# An antibody Fv against tubulin-folding protein TBCE, swap by swap

The target is tubulin-folding protein TBCE: GSSGSSGQLLTLKIKCSNQPERQILEKQLPDSMTVQKVKGLLSRLLKVPVSELLLSYESSKMPGREIELENDLQPLQFYSVENGDCLLVRWSGPSSG

The starting design, with VH and VL each numbered sequentially, is: VH: QVQLTESGPGLVAPSQSLSITCTVSGFSLSHYLMHWVRQPPGKGLEWLVVIWLRGYKDYNSALKSRLSISKDNSKSQVFLKMNSLQTDDTAMYYCARGTSMKYWGQGTTLTVSS VL: DIELTQSPATLSVTPGDSVSLSCRASQSVRSNLHWYQQKSHESPRLLIKYASFLMSGIPSRFSGSGSGTDFTLSINSVETEDFGMYFCQQSGSKTFTFGGGTKLEIK

Predicted complex (target, then binder):
Amino acid sequence: GSSGSSGQLLTLKIKCSNQPERQILEKQLPDSMTVQKVKGLLSRLLKVPVSELLLSYESSKMPGREIELENDLQPLQFYSVENGDCLLVRWSGPSSG
Amino acid sequence: QVQLTESGPGLVAPSQSLSITCTVSGFSLSHYLMHWVRQPPGKGLEWLVVIWLRGYKDYNSALKSRLSISKDNSKSQVFLKMNSLQTDDTAMYYCARGTSMKYWGQGTTLTVSS
Amino acid sequence: DIELTQSPATLSVTPGDSVSLSCRASQSVRSNLHWYQQKSHESPRLLIKYASFLMSGIPSRFSGSGSGTDFTLSINSVETEDFGMYFCQQSGSKTFTFGGGTKLEIK
């Protein structure tokens, strides 16, 4: 059940930035969900550490323009992510040690 | 670490074209959007152009007809061309990374003079 | 393109004064507004992103507020190192315009 003020549920396509024509999965996420929590979900699903994940979104109104979700503590609503948008995941780069 | 370095011709005659290069290190150009921004002597910052991760481009509308941007991900370089230079194009030219531009190069000065 | 109007053009203050700098957008940018400091012969330095989020390493005397079209950068108890130019920049569209700047100078 909901607790406190409810956010709208967004149906979001999830893709890798380097293969944007391939949808990895589709999820319903509340627009109140923080970037941090989205990264946690994707970390578990993709088996990639949260610290290596970079997220952006692509609005249907601005195709090809990936907007970085830079502040982990902000909800998706802060960035104006809308129903049907794409979340794009990429890695910060391989560890070269 | 993240580094951006601009390089260009320094002095160019009016009516000629500018070509300047931003060389980056510490990140992949396929992961971040990149900008060119200029600043005439004693004046404010003027945003010129962005190249998005997948190569889409958006321009300052007043300058769009004279500007082009491209990048070479394998060389870690972003390129700016500006045609039909005039003396009021004299400025410091910066490249910068990101939606909120945290990382800037040191800039390269272009003087347009006869 | 979205126009950003900064006011005042110049603020002359004594160290220890508290000041507010204004940035107004020609249309809503929501919270997509960022503030920069630039000292002579230096590249701009990002102070605040997304209206109110202070960058790491920036003194806590700086703060930002606003949303939509009206934004404010506040400096509580100006220090001598704070004198210089301040610019706002929007990212609420496909373009990334800057305001004309506010010069903060010693009185």

Every structure and binding outcome here is a computer model's prediction, and none has been measured.

## CDR-H2 and CDR-H1

What effect should we expect VH R54→E to have on binding? It is expected to diminish binding greatly. In CDR-H2, the arginine forms salt bridges with target E58 and E66 and rests against target G64. With glutamate there, the model cannot place the antibody reliably. The likely reason is repulsion, since an acid now stands where two target acids were being met. The starting design remains the running best.

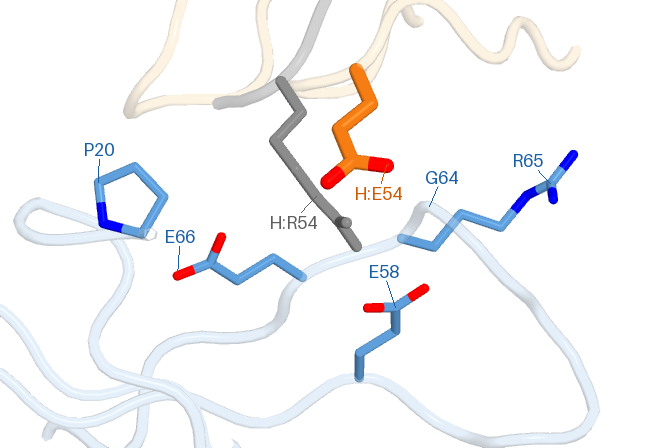
VH R54→E near target E58, G64 and E66, with the old side chain gray, the new one orange and target residues blue. The close-ups each come from a single predicted structure, whose polar contacts are dashed; the description keeps to bonds found in a majority of the models.

Does VH R54→L gain or lose affinity compared with the running best? Neither: predicted affinity is about conserved, and the swap is not kept. Leucine gives up the salt bridges but still lies against target E66, while VH L53 loses touch with target R90. Taken with the glutamate result, this suggests that avoiding a negative charge here matters more than supplying a positive one.

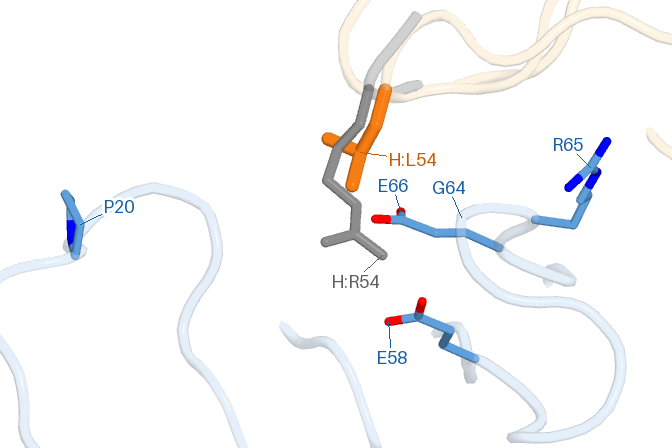
VH R54→L beside target E58, G64 and E66.

Would VH H31→F make a better or a worse binder? The predicted binder is comparable, so histidine stays. This CDR-H1 residue touches target R90 and S92 and hydrogen-bonds to the backbone of target W91. Phenylalanine trades that bond for packing against target L54 and W91, and keeps a backbone bond to target R90. Meanwhile VH Y32 shifts from target L54 to E68, and VH T99 loses its backbone bond to target E68. Gains and losses seem to cancel.

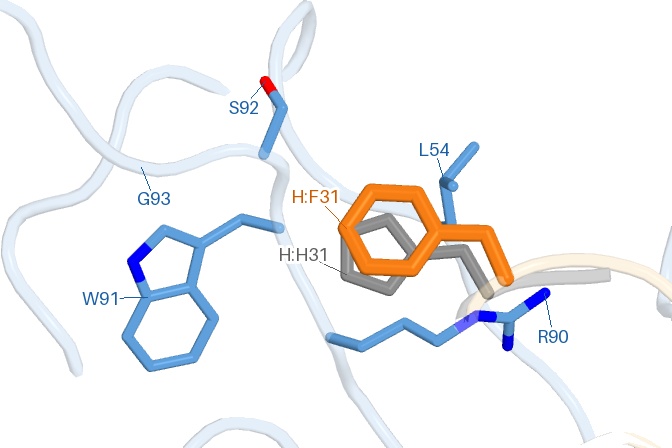
VH H31→F among target L54, R90, W91 and S92.

Where does VH L53→R belong: stronger, weaker or no change? The prediction is essentially no change, and leucine is retained. Both side chains lean on target E66 and R90. Arginine adds a salt bridge to target E66 and a hydrogen bond to target S17, but brings its positive charge near target R90, and VH H31 and VH T99 lose hydrogen bonds. Those costs plausibly offset the new bonds.

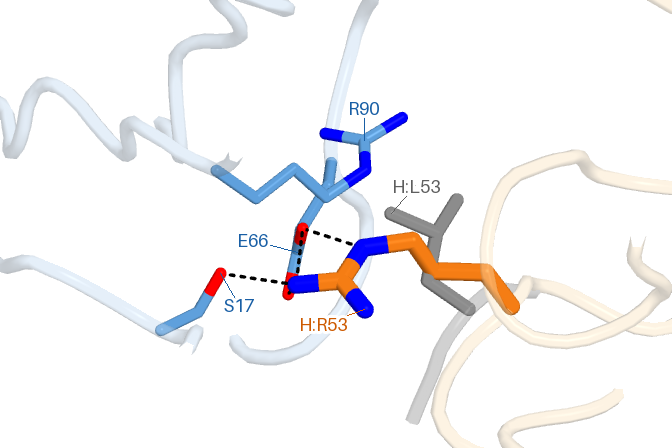
VH L53→R with target S17, E66 and R90.

## The VL loops and VH position 32

What should VL K94→D do to binding? It is expected to diminish it, so the swap is dropped. The CDR-L3 lysine lies against target M62 and R65, despite sharing the arginine's charge. Aspartate offers the opposite charge, yet it only grazes those residues, and VH Y56 loses its contact with target R65. A complementary charge is apparently little use on a side chain too short to preserve the packing.

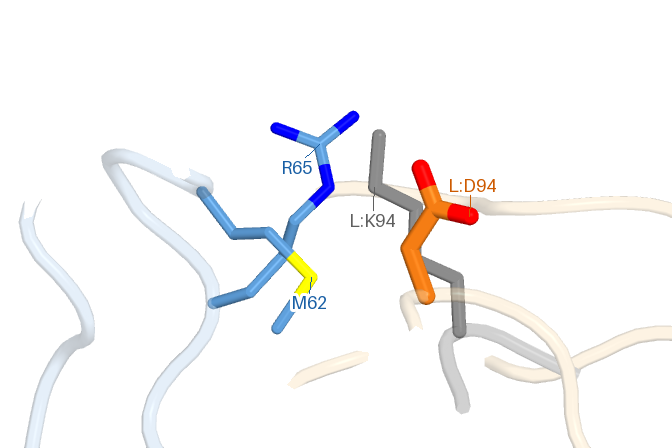
VL K94→D next to target M62 and R65.

Is affinity gained or lost with VL Y50→V? The model predicts a loss, and the running best is unchanged. From CDR-L2, tyrosine presses against target E70, F78 and Y79, whereas valine scarcely reaches target N71, F78 and Y79. Valine is hydrophobic, but it is probably too small to make use of this aromatic patch.

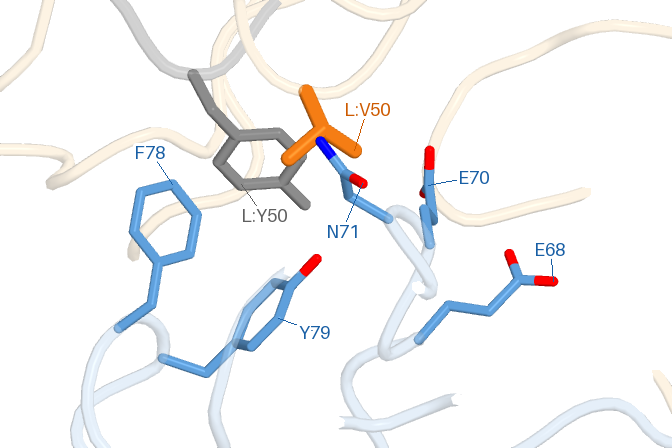
VL Y50→V facing target E70, N71, F78 and Y79.

Is the binder better or worse with VH Y32→E? It is predicted to be worse, so tyrosine stays. The CDR-H1 ring rests on target L54. Glutamate abandons that contact and sits near the like charge of target E68, while VH H31, VH L53 and VH R54 all shed contacts. Lost hydrophobic packing and added repulsion may both contribute.

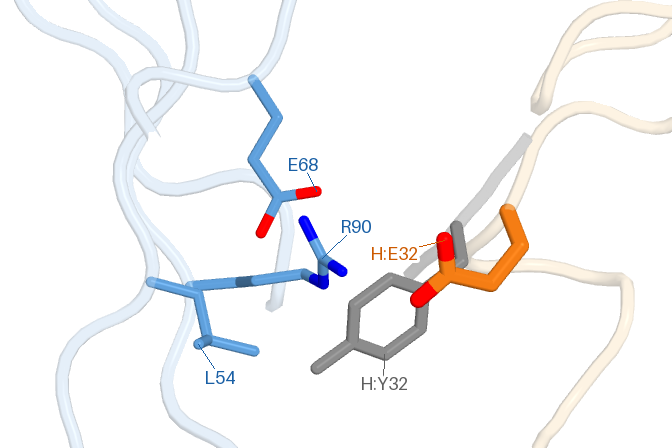
VH Y32→E near target L54, E68 and R90.

Which bin takes VL Y50→E: stronger, weaker or unchanged? It is a stronger binder in the prediction and becomes the running best. Glutamate preserves the tyrosine's packing against target F78 and Y79 and adds hydrogen bonds to target N71 and Y79. The framework residue VL K49 also gains a bond to the backbone of target E70. The new acid lies close to that same target glutamate, but the bonds appear to outweigh the repulsion. Unlike valine, it offers both reach and a polar tip.

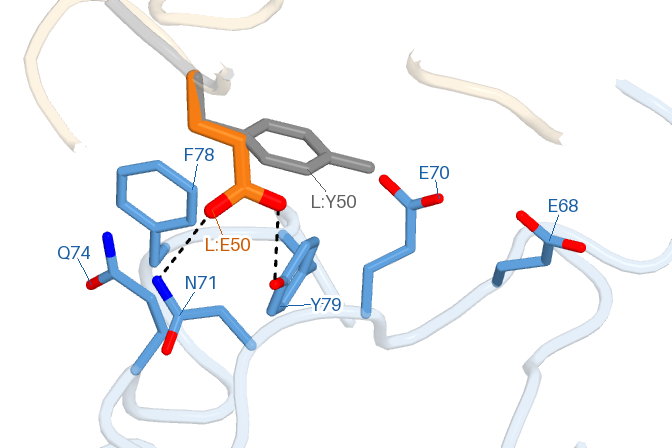
VL Y50→E among target E70, N71, Q74, F78 and Y79.

How do we expect VL K94→F to affect binding? It is expected to enhance binding, and it joins VL E50 in the running best. Phenylalanine covers target M62 and R65 as lysine does, extends to target I67, and removes the positive charge beside the arginine. Elsewhere, VH Y56 gains a hydrogen bond to target R65, and VH R54 a backbone bond to target E66. Given how aspartate fares, this site seems to reward nonpolar surface more than charge pairing.

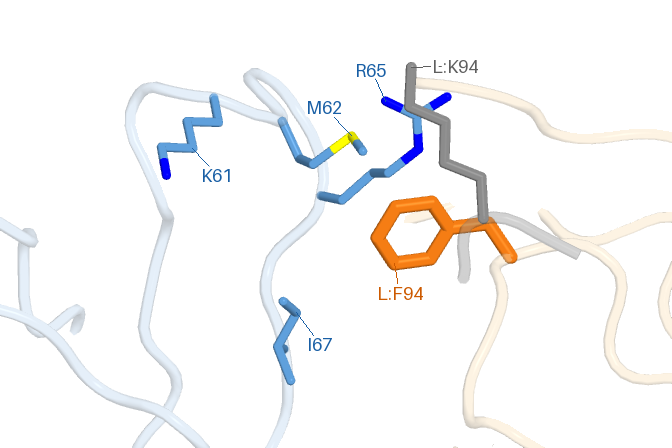
VL K94→F beside target M62, R65 and I67.

## The VH loops along target R65 to E68

Does VH T99→R gain or lose affinity against this running best? It loses predicted affinity and is set aside. The CDR-H3 threonine hydrogen-bonds to target E68 through both backbone and side chain. Arginine finds no salt bridge with the nearby acids and lies against target I67 instead, while VH L53 and VH R54 lose their backbone bonds to target E66. Its bulk may disturb how the loops sit.

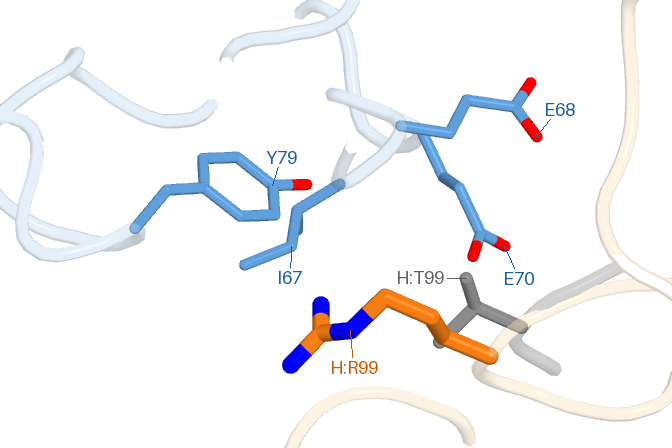
VH T99→R near target I67, E68 and E70.

Does VH D58→W leave us with a better or a worse binder? A far worse one is predicted, so aspartate remains. This CDR-H2 acid forms a salt bridge with target R65, and the tryptophan variant yields no trustworthy bound arrangement. The missing charge pair is a likely cause, although this step cannot separate it from the difficulty of fitting a large ring.

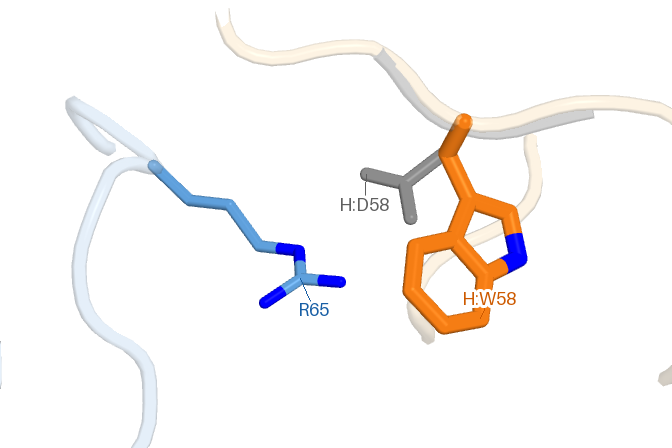
VH D58→W beside target R65, with the variant laid onto the earlier design's pose.

Stronger, weaker or no change: how would you sort VH L33→F? The modelled binder is weaker, and the swap is discarded. Leucine and phenylalanine both contact target E68 from CDR-H1, so the differences lie next door. VH W52 and VH Y56 pick up contacts, but VH L53 leaves target R90, and VH R54 loses its packing and backbone bond with target E66. The larger side chain may be nudging CDR-H2 out of place.

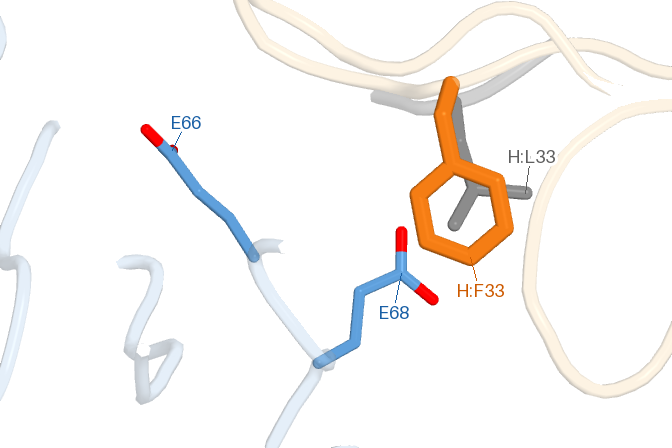
VH L33→F with target E66 and E68.

What is the expected effect of VH Y32→I? Predicted binding falls sharply, and tyrosine again stays. Isoleucine settles against target E68 instead of target L54. VH H31 also loses target L54, VH L33 loses target E68, and VH L53 loses its backbone bond to target E66. Since an acid and a branched hydrophobe both fall short, the tyrosine's shape and its reach to target L54 are probably what count.

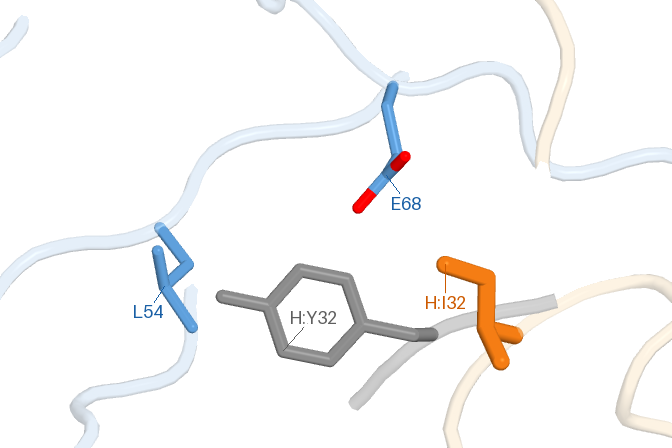
VH Y32→I near target L54 and E68.

## CDR-L1, CDR-H1 and CDR-H3

Will affinity rise or fall with VL S31→V? Computed affinity falls a long way, so serine is kept. Both residues touch target F78 from CDR-L1. With valine, VL F53 parts from target N71 and VH L33 from target E68, while VH W52 meets target I67. These modest shifts do not explain so large a loss.

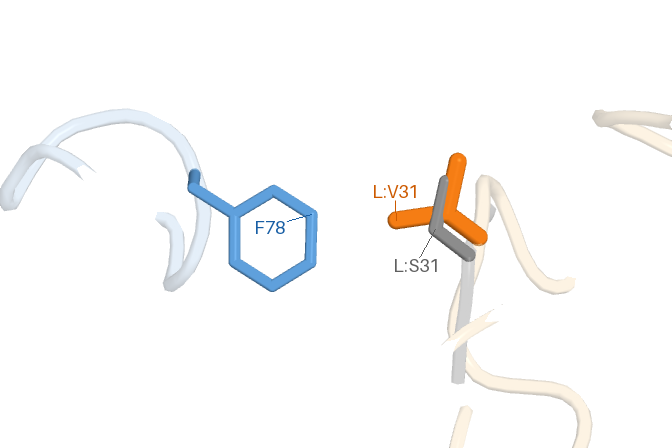
VL S31→V next to target F78.

Does VH S30→A improve the binder or worsen it? Neither: it stays comparable in the prediction, and the swap is not adopted. The CDR-H1 serine only brushes target R90, and alanine makes no lasting contact. Removing a hydroxyl at the rim of the interface seems to cost little.

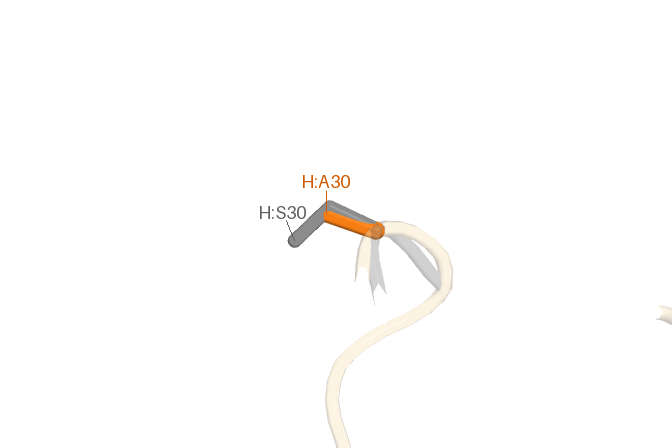
VH S30→A, with no target residue close enough to be drawn.

Should VH T99→V be filed under stronger, weaker or unchanged? Predicted binding is about unchanged, and threonine stays. Valine loses the hydrogen bonds to target E68 but makes a backbone bond to target E70. It is nearly the same shape as threonine, so its contrast with arginine suggests that compact size matters more here than the hydroxyl.

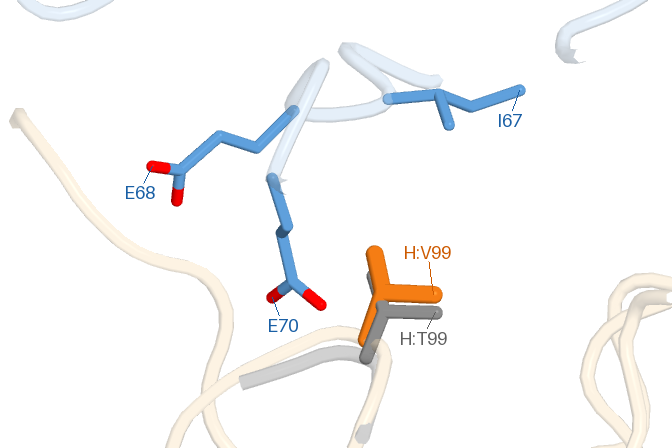
VH T99→V beside target I67, E68 and E70.

What does VH L33→V do to binding? It is expected to have no real effect, so the running best keeps leucine. Valine withdraws from target E68 and only skims target E66. VH T99 loses a hydrogen bond to target E68, and VH W52 gains contact with target I67. Recalling phenylalanine, we can infer that this position tolerates shrinking better than growing.

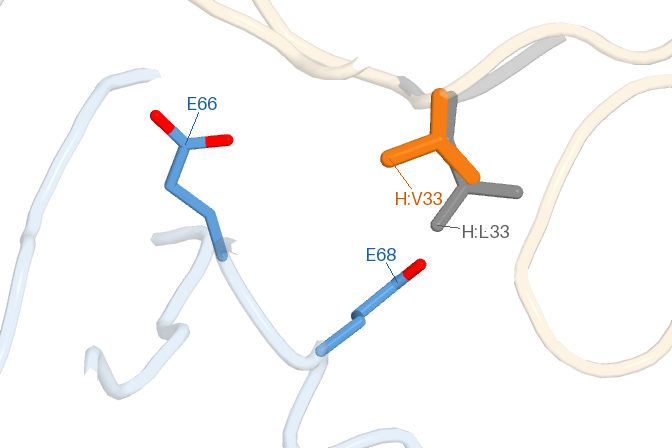
VH L33→V near target E66 and E68.

Does the VH G98→S variant gain or lose affinity? It gains predicted affinity and becomes the running best. Glycine and serine alike make only glancing contact with target E68 and E70 from CDR-H3. VH W52 now reaches target I67, but it also does so in variants that fare worse, so the contacts do not account for the gain. Serine is less flexible than glycine and might steady the loop.

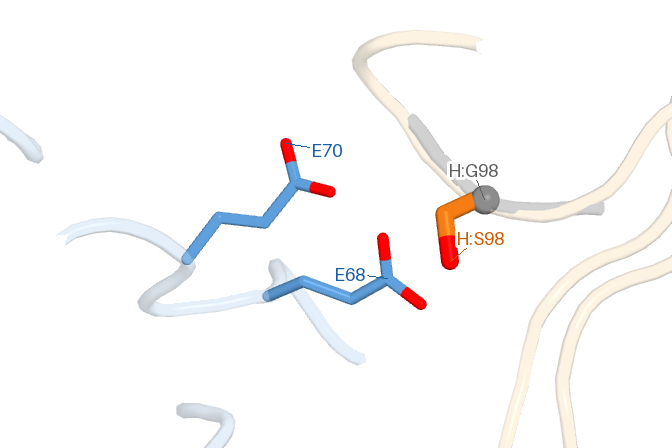
VH G98→S with target E68 and E70.

## The whole interface

The best design overall carries VH G98→S + VL Y50→E + VL K94→F and is predicted to bind far better than the start: VH: QVQLTESGPGLVAPSQSLSITCTVSGFSLSHYLMHWVRQPPGKGLEWLVVIWLRGYKDYNSALKSRLSISKDNSKSQVFLKMNSLQTDDTAMYYCARSTSMKYWGQGTTLTVSS VL: DIELTQSPATLSVTPGDSVSLSCRASQSVRSNLHWYQQKSHESPRLLIKEASFLMSGIPSRFSGSGSGTDFTLSINSVETEDFGMYFCQQSGSFTFTFGGGTKLEIK

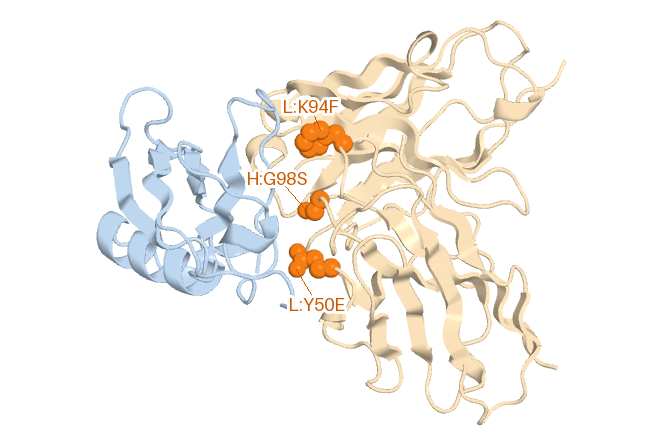
The final complex, with the target pale blue, the binder pale orange and the side chains that differ from the start shown as orange spheres.

So what does this target want from a binder? Along target M62 to I67, the predictions favor surrounding target R65 with the aromatic rings of VH W52, VH Y56 and VL F94, while VH D58 supplies the opposite charge. VH L53 and VH R54 hold target E66, though arginine serves about as well at the former and leucine at the latter.

Around target L54 and R90, they favor tyrosine at VH 32, with histidine or phenylalanine at VH 31. Near target E68 and E70, they favor modest side chains: leucine or valine at VH 33, serine at VH 98, and threonine or valine at VH 99, alongside the hydrogen-bonding VH S100. At target F78 and Y79, they favor serine at VL 31 and a residue at VL 50 that both packs and hydrogen-bonds, as glutamate does.

The predictions weigh most heavily against glutamate at VH 54, tryptophan at VH 58, isoleucine at VH 32 and valine at VL 31. They also disfavor glutamate at VH 32, bulky residues at VH 33 and VH 99, and short ones at VL 50 and VL 94. Throughout, they favor judging a side chain by its reach and fit as well as its charge.